The binder covers a mostly helical face of SdhE, an FAD assembly factor from Stappiaceae. Methionines, leucines and other hydrophobic side chains make up much of this surface, with a few acidic residues among them. The binder is a 116-residue nanobody, numbered sequentially along its chain rather than by an antibody scheme.

Target: MHMPFPFDRNAYHHEHERPRNERLVFLRSEAERLQLVDMWEMILTADYQVSDIEKLDYERREEFLDVIELLVKAFDA

Starting nanobody: QVQLVESGGGLVQPRGSLRLSCAASGFTIDIAYVSWYRQAPGKEREMVSTILVIIDRRNYSDSVKGRFTISRDNAKNTVYLHMNSLKPEDTAVYYCNAFFNGQRPWGQGTQVTVSS

Computed backbone of the complex, before any changes:
Amino acid sequence: MHMPFPFDRNAYHHEHERPRNERLVFLRSEAERLQLVDMWEMILTADYQVSDIEKLDYERREEFLDVIELLVKAFDA
Amino acid sequence: QVQLVESGGGLVQPRGSLRLSCAASGFTIDIAYVSWYRQAPGKEREMVSTILVIIDRRNYSDSVKGRFTISRDNAKNTVYLHMNSLKPEDTAVYYCNAFFNGQRPWGQGTQVTVSS
Repeated sequence: MHMPFPFDRNAYHHEHERPRNERLVFLRSEAERLQLVDMWEMILTADYQVSDIEKLDYERREEFLDVIELLVKAFDA
Repeated sequence: QVQLVESGGGLVQPRGSLRLSCAASGFTIDIAYVSWYRQAPGKEREMVSTILVIIDRRNYSDSVKGRFTISRDNAKNTVYLHMNSLKPEDTAVYYCNAFFNGQRPWGQGTQVTVSS
């Protein structure tokens, strides 16, 4: 019995993608505006064990930015 | 006024259990990064456990991993440290700390003493 959903998108071709500079720049600017820079750095070092976001692979970097975006949205509300 | 108050410390036998509480007031823990630290006499303060509350992401130092559990109750605006299998080397003053809105409040600490 075959799976119920065929999968034919090229969504998996995001390997080798450079850091999302536009998203990174925006969210860093928002973190600075909302005084979240200390939290940004703490999450990087404590949760991701790097001192620089550029050391994260694509998947981990996007996950970190997702967390930052949630925090920005919560503080802006 | 932004404040953290630890409680639940005390004297406990080795291999015993204890639950510490970190009650926050003046801010909500929902979007905070909350940490437990401890400091034994003559030693540097060390991180024990952390929680990023918004995504419930938890971390533990190697010395407590598998024995301690951090948790939260947002309705009570409180973070907990559940300590099991306690050892004499866990004897310390335990502090909670939070990052919130550009501020980093600390509690005054609660003493945990593990003795035979």

All structures and changes in binding described here are computed, and none has been measured.

At the start, the nanobody's CDR1 reaches target Phe75 and the Met42, Ile43 and Asp47 patch. CDR2 runs from Ile43, Asp47 and Tyr48 across to Glu63, Val67, Leu70 and Leu71, while CDR3 meets Gln35, Asp38, Met39, Met42 and Phe75. Every swap is made in the nanobody and judged against the baseline, the best design up to that point.

## Round 1: N101G

Asn101 in CDR3 rests against target Phe75, and N101G removes its side chain. The swap is predicted to be advantageous and enters the baseline. Gly101 only grazes target Gln35, Leu36 and Phe75, so added contact cannot account for the gain. Glycine may let the loop take a more comfortable shape, or spare a polar amide a hydrophobic setting.

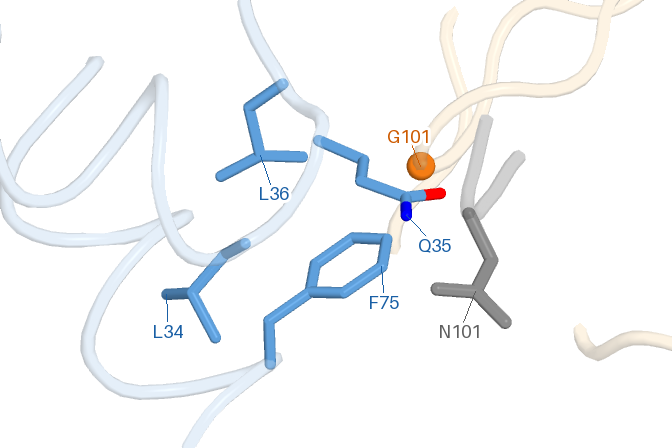
N101G near target Gln35, Leu36 and Phe75, with the old side chain in gray, the new one in orange and target residues in blue. Only one of the repeated predictions is pictured each time, with dashes for its possible hydrogen bonds; a bond that most other predictions lack is treated as absent in the text.

## Round 2: I54V

I54V takes one carbon from a CDR2 side chain that lies against target Leu70 and Leu71. This is predicted to be damaging, so isoleucine stays. Val54 touches target Ala74 instead, and the binder's Ile55 picks up Leu70. Valine is probably too short to cover the leucine patch as well.

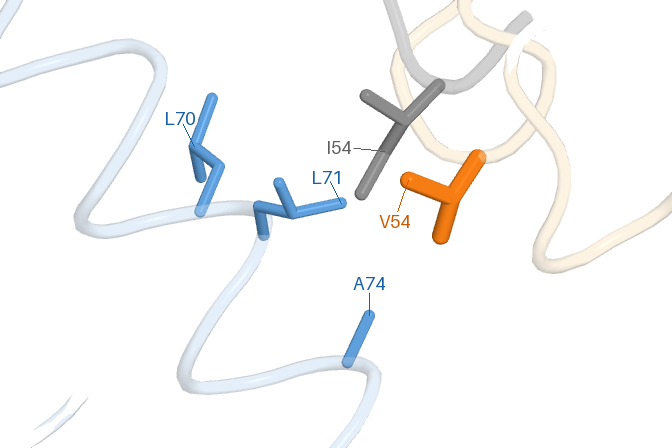
I54V beside target Leu70, Leu71 and Ala74.

## Round 3: R57M

Arg57 in CDR2 forms salt bridges with target Asp47 and Glu63 and hydrogen-bonds to Tyr48. Replacing it with methionine is predicted to be advantageous, and R57M is carried forward.

Met57 simply leans on Asp47. Elsewhere, the binder's Ile31 gains target Ala74 and its Asn59 bonds to the backbone of Ala46, while Ile54 loses Leu71. The contacts give no clear explanation, though a small shift in seating may offset the lost charge pairs.

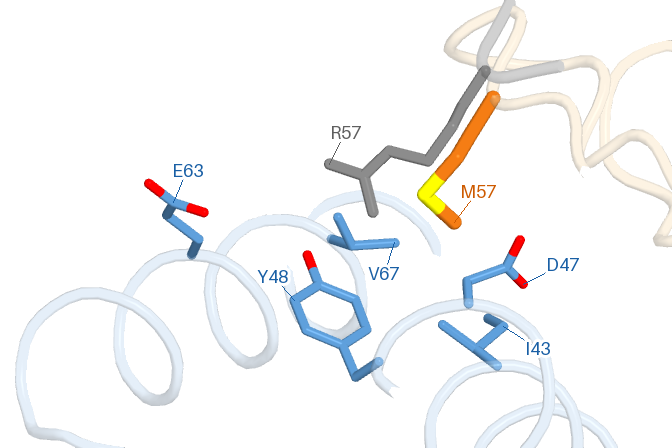
R57M among target Asp47, Tyr48, Glu63 and Val67.

## Round 4: I31K

Ile31 in CDR1 now covers target Ala74 and Phe75, and I31K puts a charge there. The swap is predicted to be severely damaging and is dropped. Lys31 keeps only Phe75. CDR2 also rearranges, making some new contacts but losing those with target Val67, Asp47 (through Met57) and the Ala46 backbone. A lysine is likely costly to bury against this nonpolar spot.

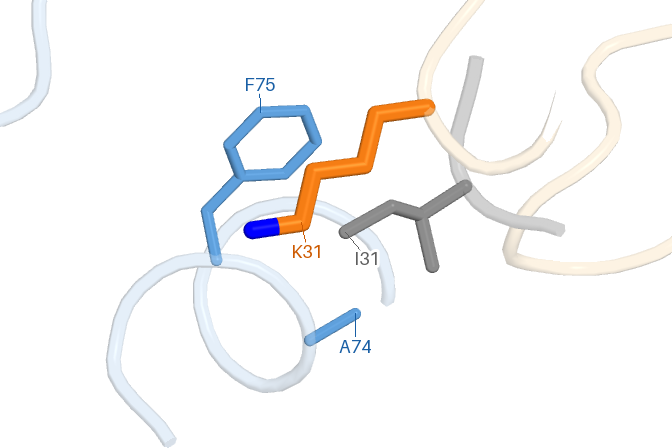
I31K against target Ala74 and Phe75.

## Round 5: M57Y, F99Y and G101N

Met57 touches target Asp47, Phe99 in CDR3 sits on Asp38, Met39 and Met42, and Gly101 skims the surface around Gln35 and Phe75. Together, M57Y, F99Y and G101N are predicted to be highly damaging, and none is kept.

Tyr57 hydrogen-bonds to target Tyr48 and reaches Val67, and Tyr99 adds a hydrogen bond to Asp38. Asn101 finds no steady partner, however, and the binder's Gly102 loses its backbone hydrogen bond to target Gln35. A disturbed CDR3 could outweigh the new bonds, but no single swap can be blamed.

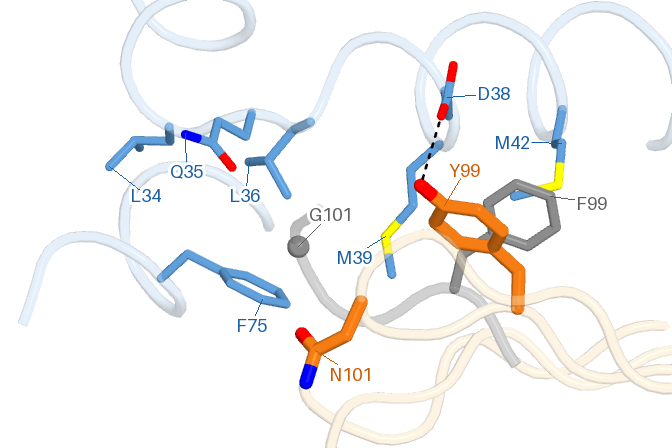
F99Y and G101N near target Gln35, Asp38, Met39, Met42 and Phe75.

## Round 6: S35R

The binder's Ser35, at the end of CDR1, makes only glancing contact with target Met42. Enlarging it to arginine is predicted to be strongly damaging, and the baseline stands. Arg35 presses on Met42 with no contacts lost elsewhere, so the contacts alone do not explain the result. Possibly a large charged group is crowded here, with no acid to pair with.

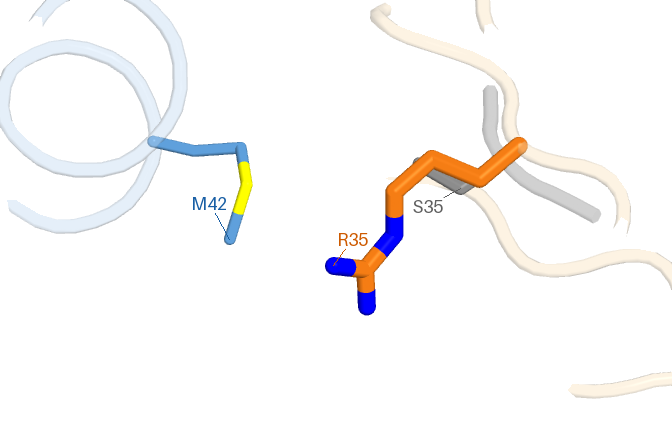
S35R next to target Met42.

## Round 7: I54F, F99N and G101D

I54F enlarges the side chain on target Leu70, F99N makes the one on Asp38, Met39 and Met42 small and polar, and G101D places an acid near Leu36 and Phe75. The combination is predicted to be severely damaging and is discarded. The complex can no longer be modelled reliably, so there are no new contacts to read. Polar groups facing the methionines and Phe75 are plausible causes, as is crowding at position 54.

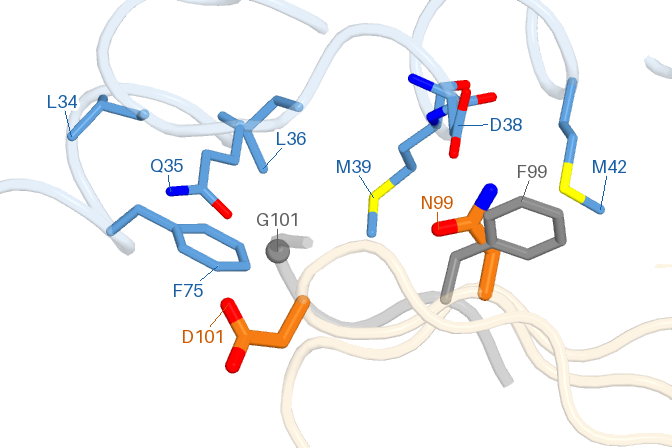
F99N and G101D with target Leu36, Asp38, Met39, Met42 and Phe75.

## Round 8: G102N

Gly102 in CDR3 holds target Gln35 through a hydrogen bond between the two backbones. Giving it an asparagine side chain is predicted to be advantageous, and G102N joins the baseline. The backbone bond survives, and Asn102 now also nestles against Gln35. It seems to add contact at a polar edge without disturbing the loop.

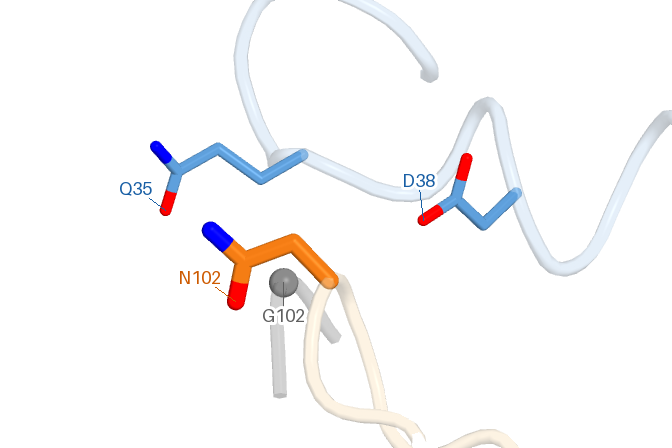
G102N beside target Gln35 and Asp38.

## Round 9: A32G, M57I and R104L

Ala32 in CDR1 brushes target Met39, Met57 leans on Asp47, and Arg104 in CDR3 forms a salt bridge with Asp38. The set of A32G, M57I and R104L is predicted to be very damaging, leaving the baseline unchanged.

Gly32 and Ile57 keep much the same contacts as before. Leu104 has no stable partner, and Asn102 loses its whole hold on target Gln35. CDR3 may have shifted, though the swaps cannot be separated.

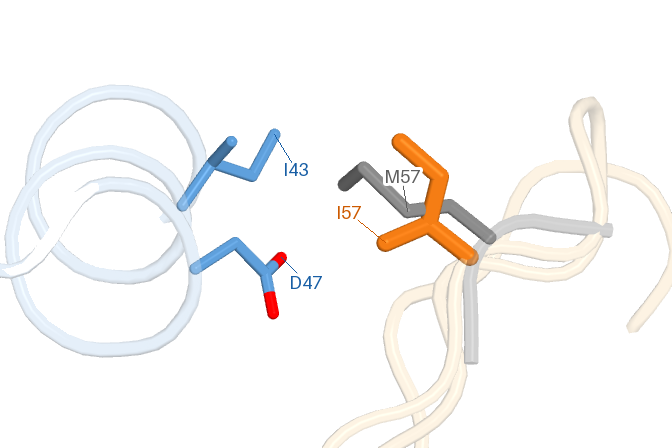
M57I near target Ile43 and Asp47.

## Round 10: M57R, F99L and R104N

M57R restores arginine where methionine touches target Asp47. F99L trims the side chain on Asp38, Met39 and Met42, and R104N removes the salt bridge partner of Asp38. This trio is predicted to be advantageous and becomes the baseline.

Arg57 regains its salt bridges to Asp47 and Glu63 and both bonds to and lies against Tyr48, while Ile54 recovers target Leu71. Leu99 covers the same residues as phenylalanine did, and Asn104 makes no lasting contact. The Asp38 salt bridge therefore looks dispensable. Arginine suits the acidic pair, but methionine beat it in round 3, so it cannot be assigned the credit.

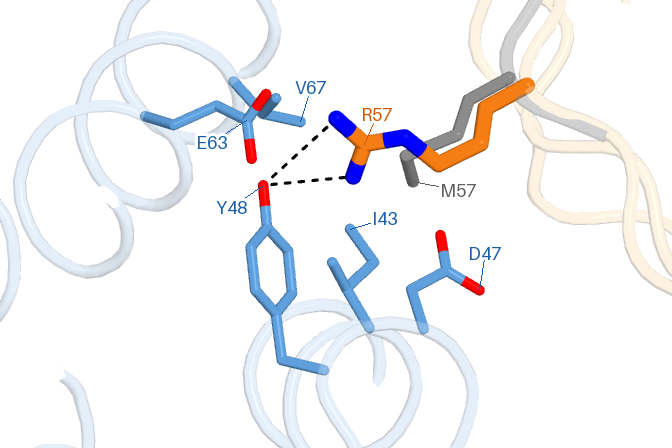
M57R among target Asp47, Tyr48, Glu63 and Val67.

## Round 11: G101N

Gly101 lightly touches target Gln35, Leu36, Asp38, Met39 and Phe75. Putting asparagine back, this time alone, is predicted to be damaging, and glycine is retained. Asn101 contacts Phe75, but the binder's Phe100 loses that ring and Ile31 loses Ala74. The side chain appears to displace better contacts, consistent with round 1.

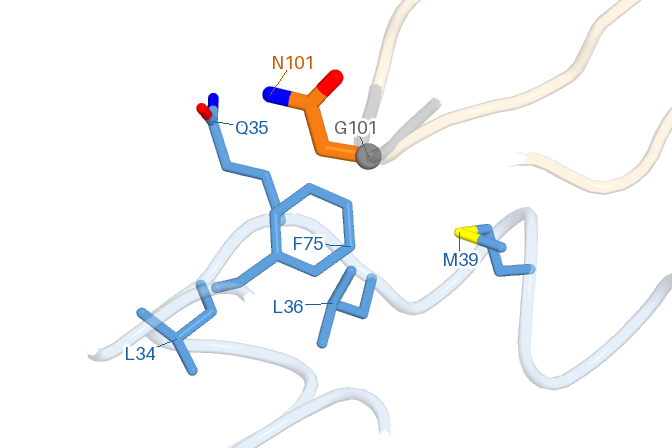
G101N near target Gln35, Leu36, Met39 and Phe75.

## Round 12: Y33R, N59R and G101L

Tyr33 in CDR1 spans target Met42, Ile43 and Asp47 and hydrogen-bonds to Asp47, as does Asn59 in CDR2. Gly101 has only its light contacts. Swapping in arginine at 33 and 59 and leucine at 101 is predicted to be damaging, so all are set aside.

Both arginines form salt bridges with Asp47, and Leu101 meets target Leu36 and Phe75. However, position 33 loses Ile43, Ile31 loses Ala74, and Asn102 lets go of Gln35. Extra charge around one aspartate apparently does not repay these losses.

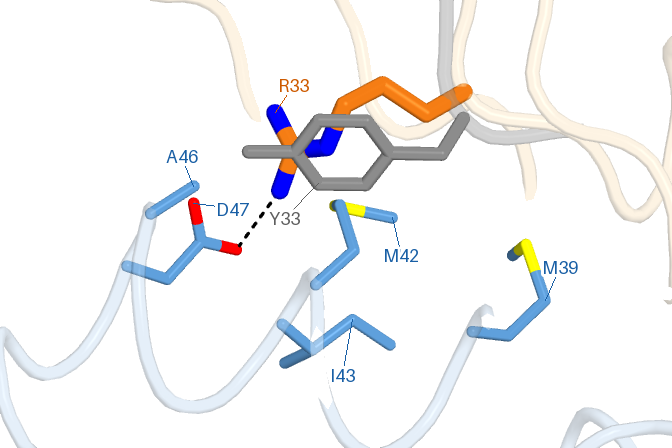
Y33R facing target Met42, Ile43 and Asp47.

## Round 13: Y33L, R57Y and L99Y

Y33L and R57Y replace the tyrosine bonded to target Asp47 and the arginine linking Asp47, Tyr48 and Glu63. L99Y puts a ring where leucine meets Asp38, Met39 and Met42. The result is predicted to be heavily damaging and is not pursued. No trustworthy binding arrangement emerges. Removing two partners of Asp47 at once is a reasonable suspect, though an untested one.

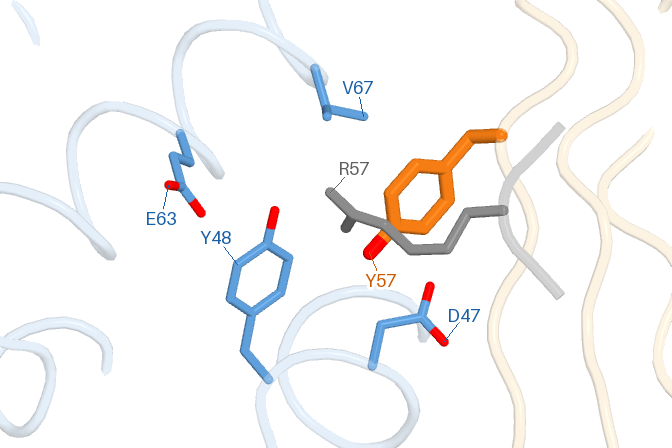
R57Y with target Asp47, Tyr48, Glu63 and Val67.

## Round 14: G101W

G101W places the largest side chain where glycine just skirts target Gln35, Phe75 and their neighbours. It is predicted to be damaging, and Gly101 remains. Trp101 hydrogen-bonds to the backbone of target Leu34 and lies against Gln35 and Phe75, but Asn102 loses both its backbone bond and its packing with Gln35. The ring probably makes room at its neighbour's expense.

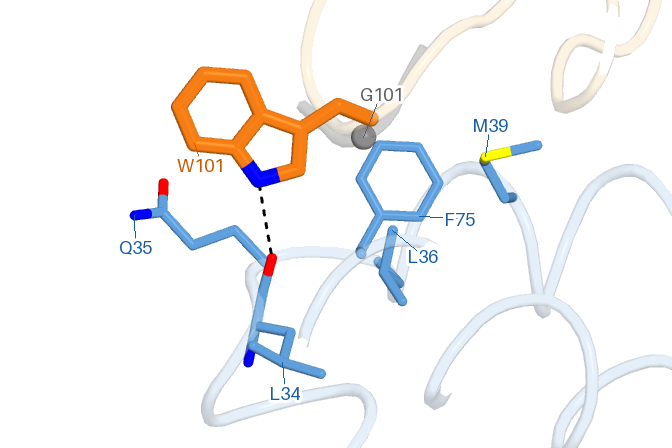
G101W near target Leu34, Gln35 and Phe75.

## Round 15: G101I

The same lightly touching glycine, close to target Leu36, Met39 and Phe75, becomes a branched hydrophobe in G101I. The baseline holds, as this swap is predicted to be damaging. Ile101 contacts Gln35 and Phe75, while Ile31 loses Ala74 and Asn102 loses its backbone bond. Polar, aromatic and aliphatic side chains have each cost neighbouring contacts here, which points to limited space or a need for glycine's flexibility.

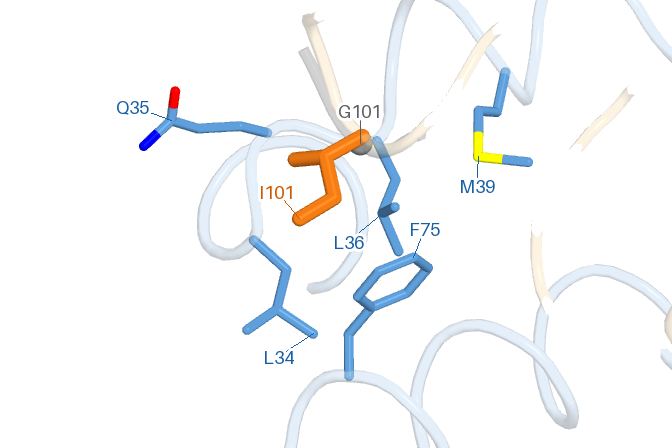
G101I near target Gln35, Leu36, Met39 and Phe75.

## Round 16: I31L

I31L changes the branching of the side chain on target Ala74 and Phe75. It is predicted to be tolerated, with essentially no change, so Ile31 stays. Leu31 covers the same residues. Set beside the lysine of round 4, this suggests that hydrophobic character matters more here than exact shape.

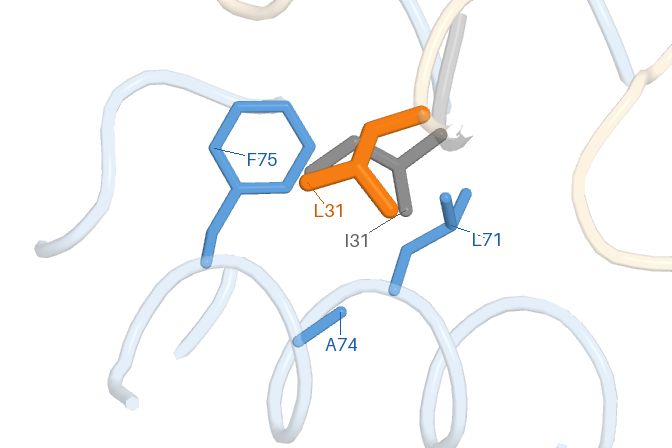
I31L beside target Leu71, Ala74 and Phe75.

## Round 17: Y33Q

Tyr33 lies across target Met42, Ile43 and Asp47, with a hydrogen bond to the aspartate. Exchanging it for glutamine is predicted to be severely damaging, and tyrosine is kept. Gln33 retains only Met42, and Arg57 no longer rests against target Tyr48. Glutamine can hydrogen-bond, but it seems to lack the reach and flat surface that let tyrosine serve both the hydrophobic patch and the acid.

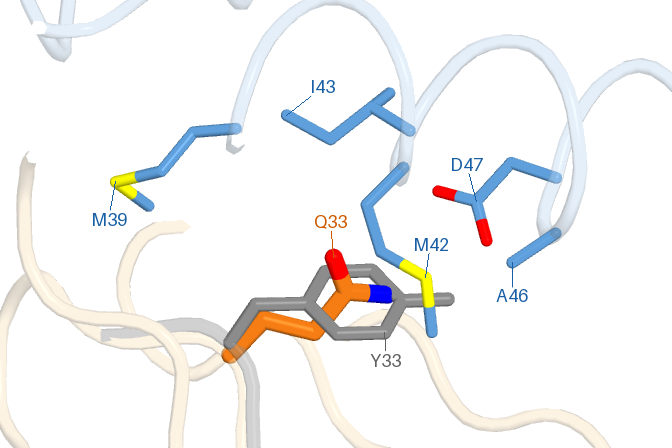
Y33Q facing target Met42, Ile43 and Asp47.

## Round 18: L99Y

Leu99 sits on target Asp38, Met39 and Met42. On its own, L99Y is predicted to be tolerated, with no clear gain or loss, and leucine remains. Tyr99 keeps Asp38 and Met42 but gives up Met39, and Ile55 loses target Val67. The site apparently accepts either shape, so the large losses in rounds 5 and 13 more likely involve the accompanying swaps.

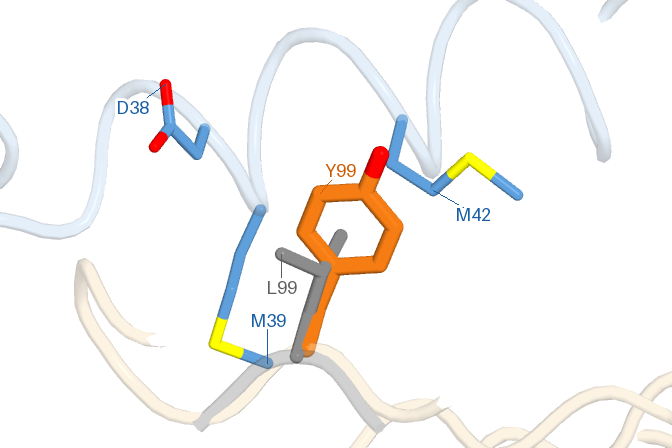
L99Y against target Asp38, Met39 and Met42.

## What this surface favors

The best design is the one from round 10, carrying F99L, N101G, G102N and R104N, with the original Arg57 restored. It is predicted to bind far better than the starting nanobody, and its interface is modelled with confidence.

Final nanobody: QVQLVESGGGLVQPRGSLRLSCAASGFTIDIAYVSWYRQAPGKEREMVSTILVIIDRRNYSDSVKGRFTISRDNAKNTVYLHMNSLKPEDTAVYYCNALFGNQNPWGQGTQVTVSS

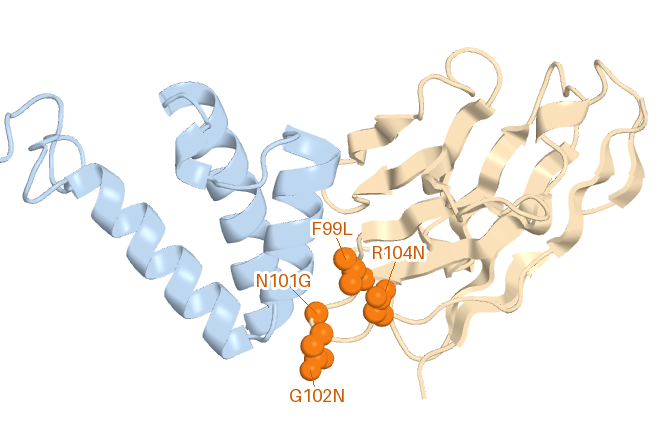
The final complex, with the target in pale blue, the binder in pale orange and side chains that differ from the start as orange spheres.

The predictions favor hydrophobic cover with a few well-placed polar bonds. Target Ala74 and Phe75 want isoleucine or leucine at binder position 31, with Phe100 also on Phe75. Target Leu70 and Leu71 favor Ile54 over valine, while Ile55 covers Val67 and Leu52 covers Ile43. The patch at target Asp38, Met39 and Met42 takes leucine or an aromatic ring at position 99.

Target Asp47 is the polar centre, engaged by Tyr33, Arg57 and Asn59. Tyrosine is favored at 33, where it also covers Met42 and Ile43. Arg57 extends to Tyr48 and Glu63, though methionine also does well there. In CDR3, the predictions favor glycine at 101 and asparagine at 102, holding target Gln35 by its backbone.

They argue against lysine at 31, arginine at 35, glutamine at 33 and every side chain tried at 101. Above all, they disfavor gaining a new contact at the cost of those its neighbours already make.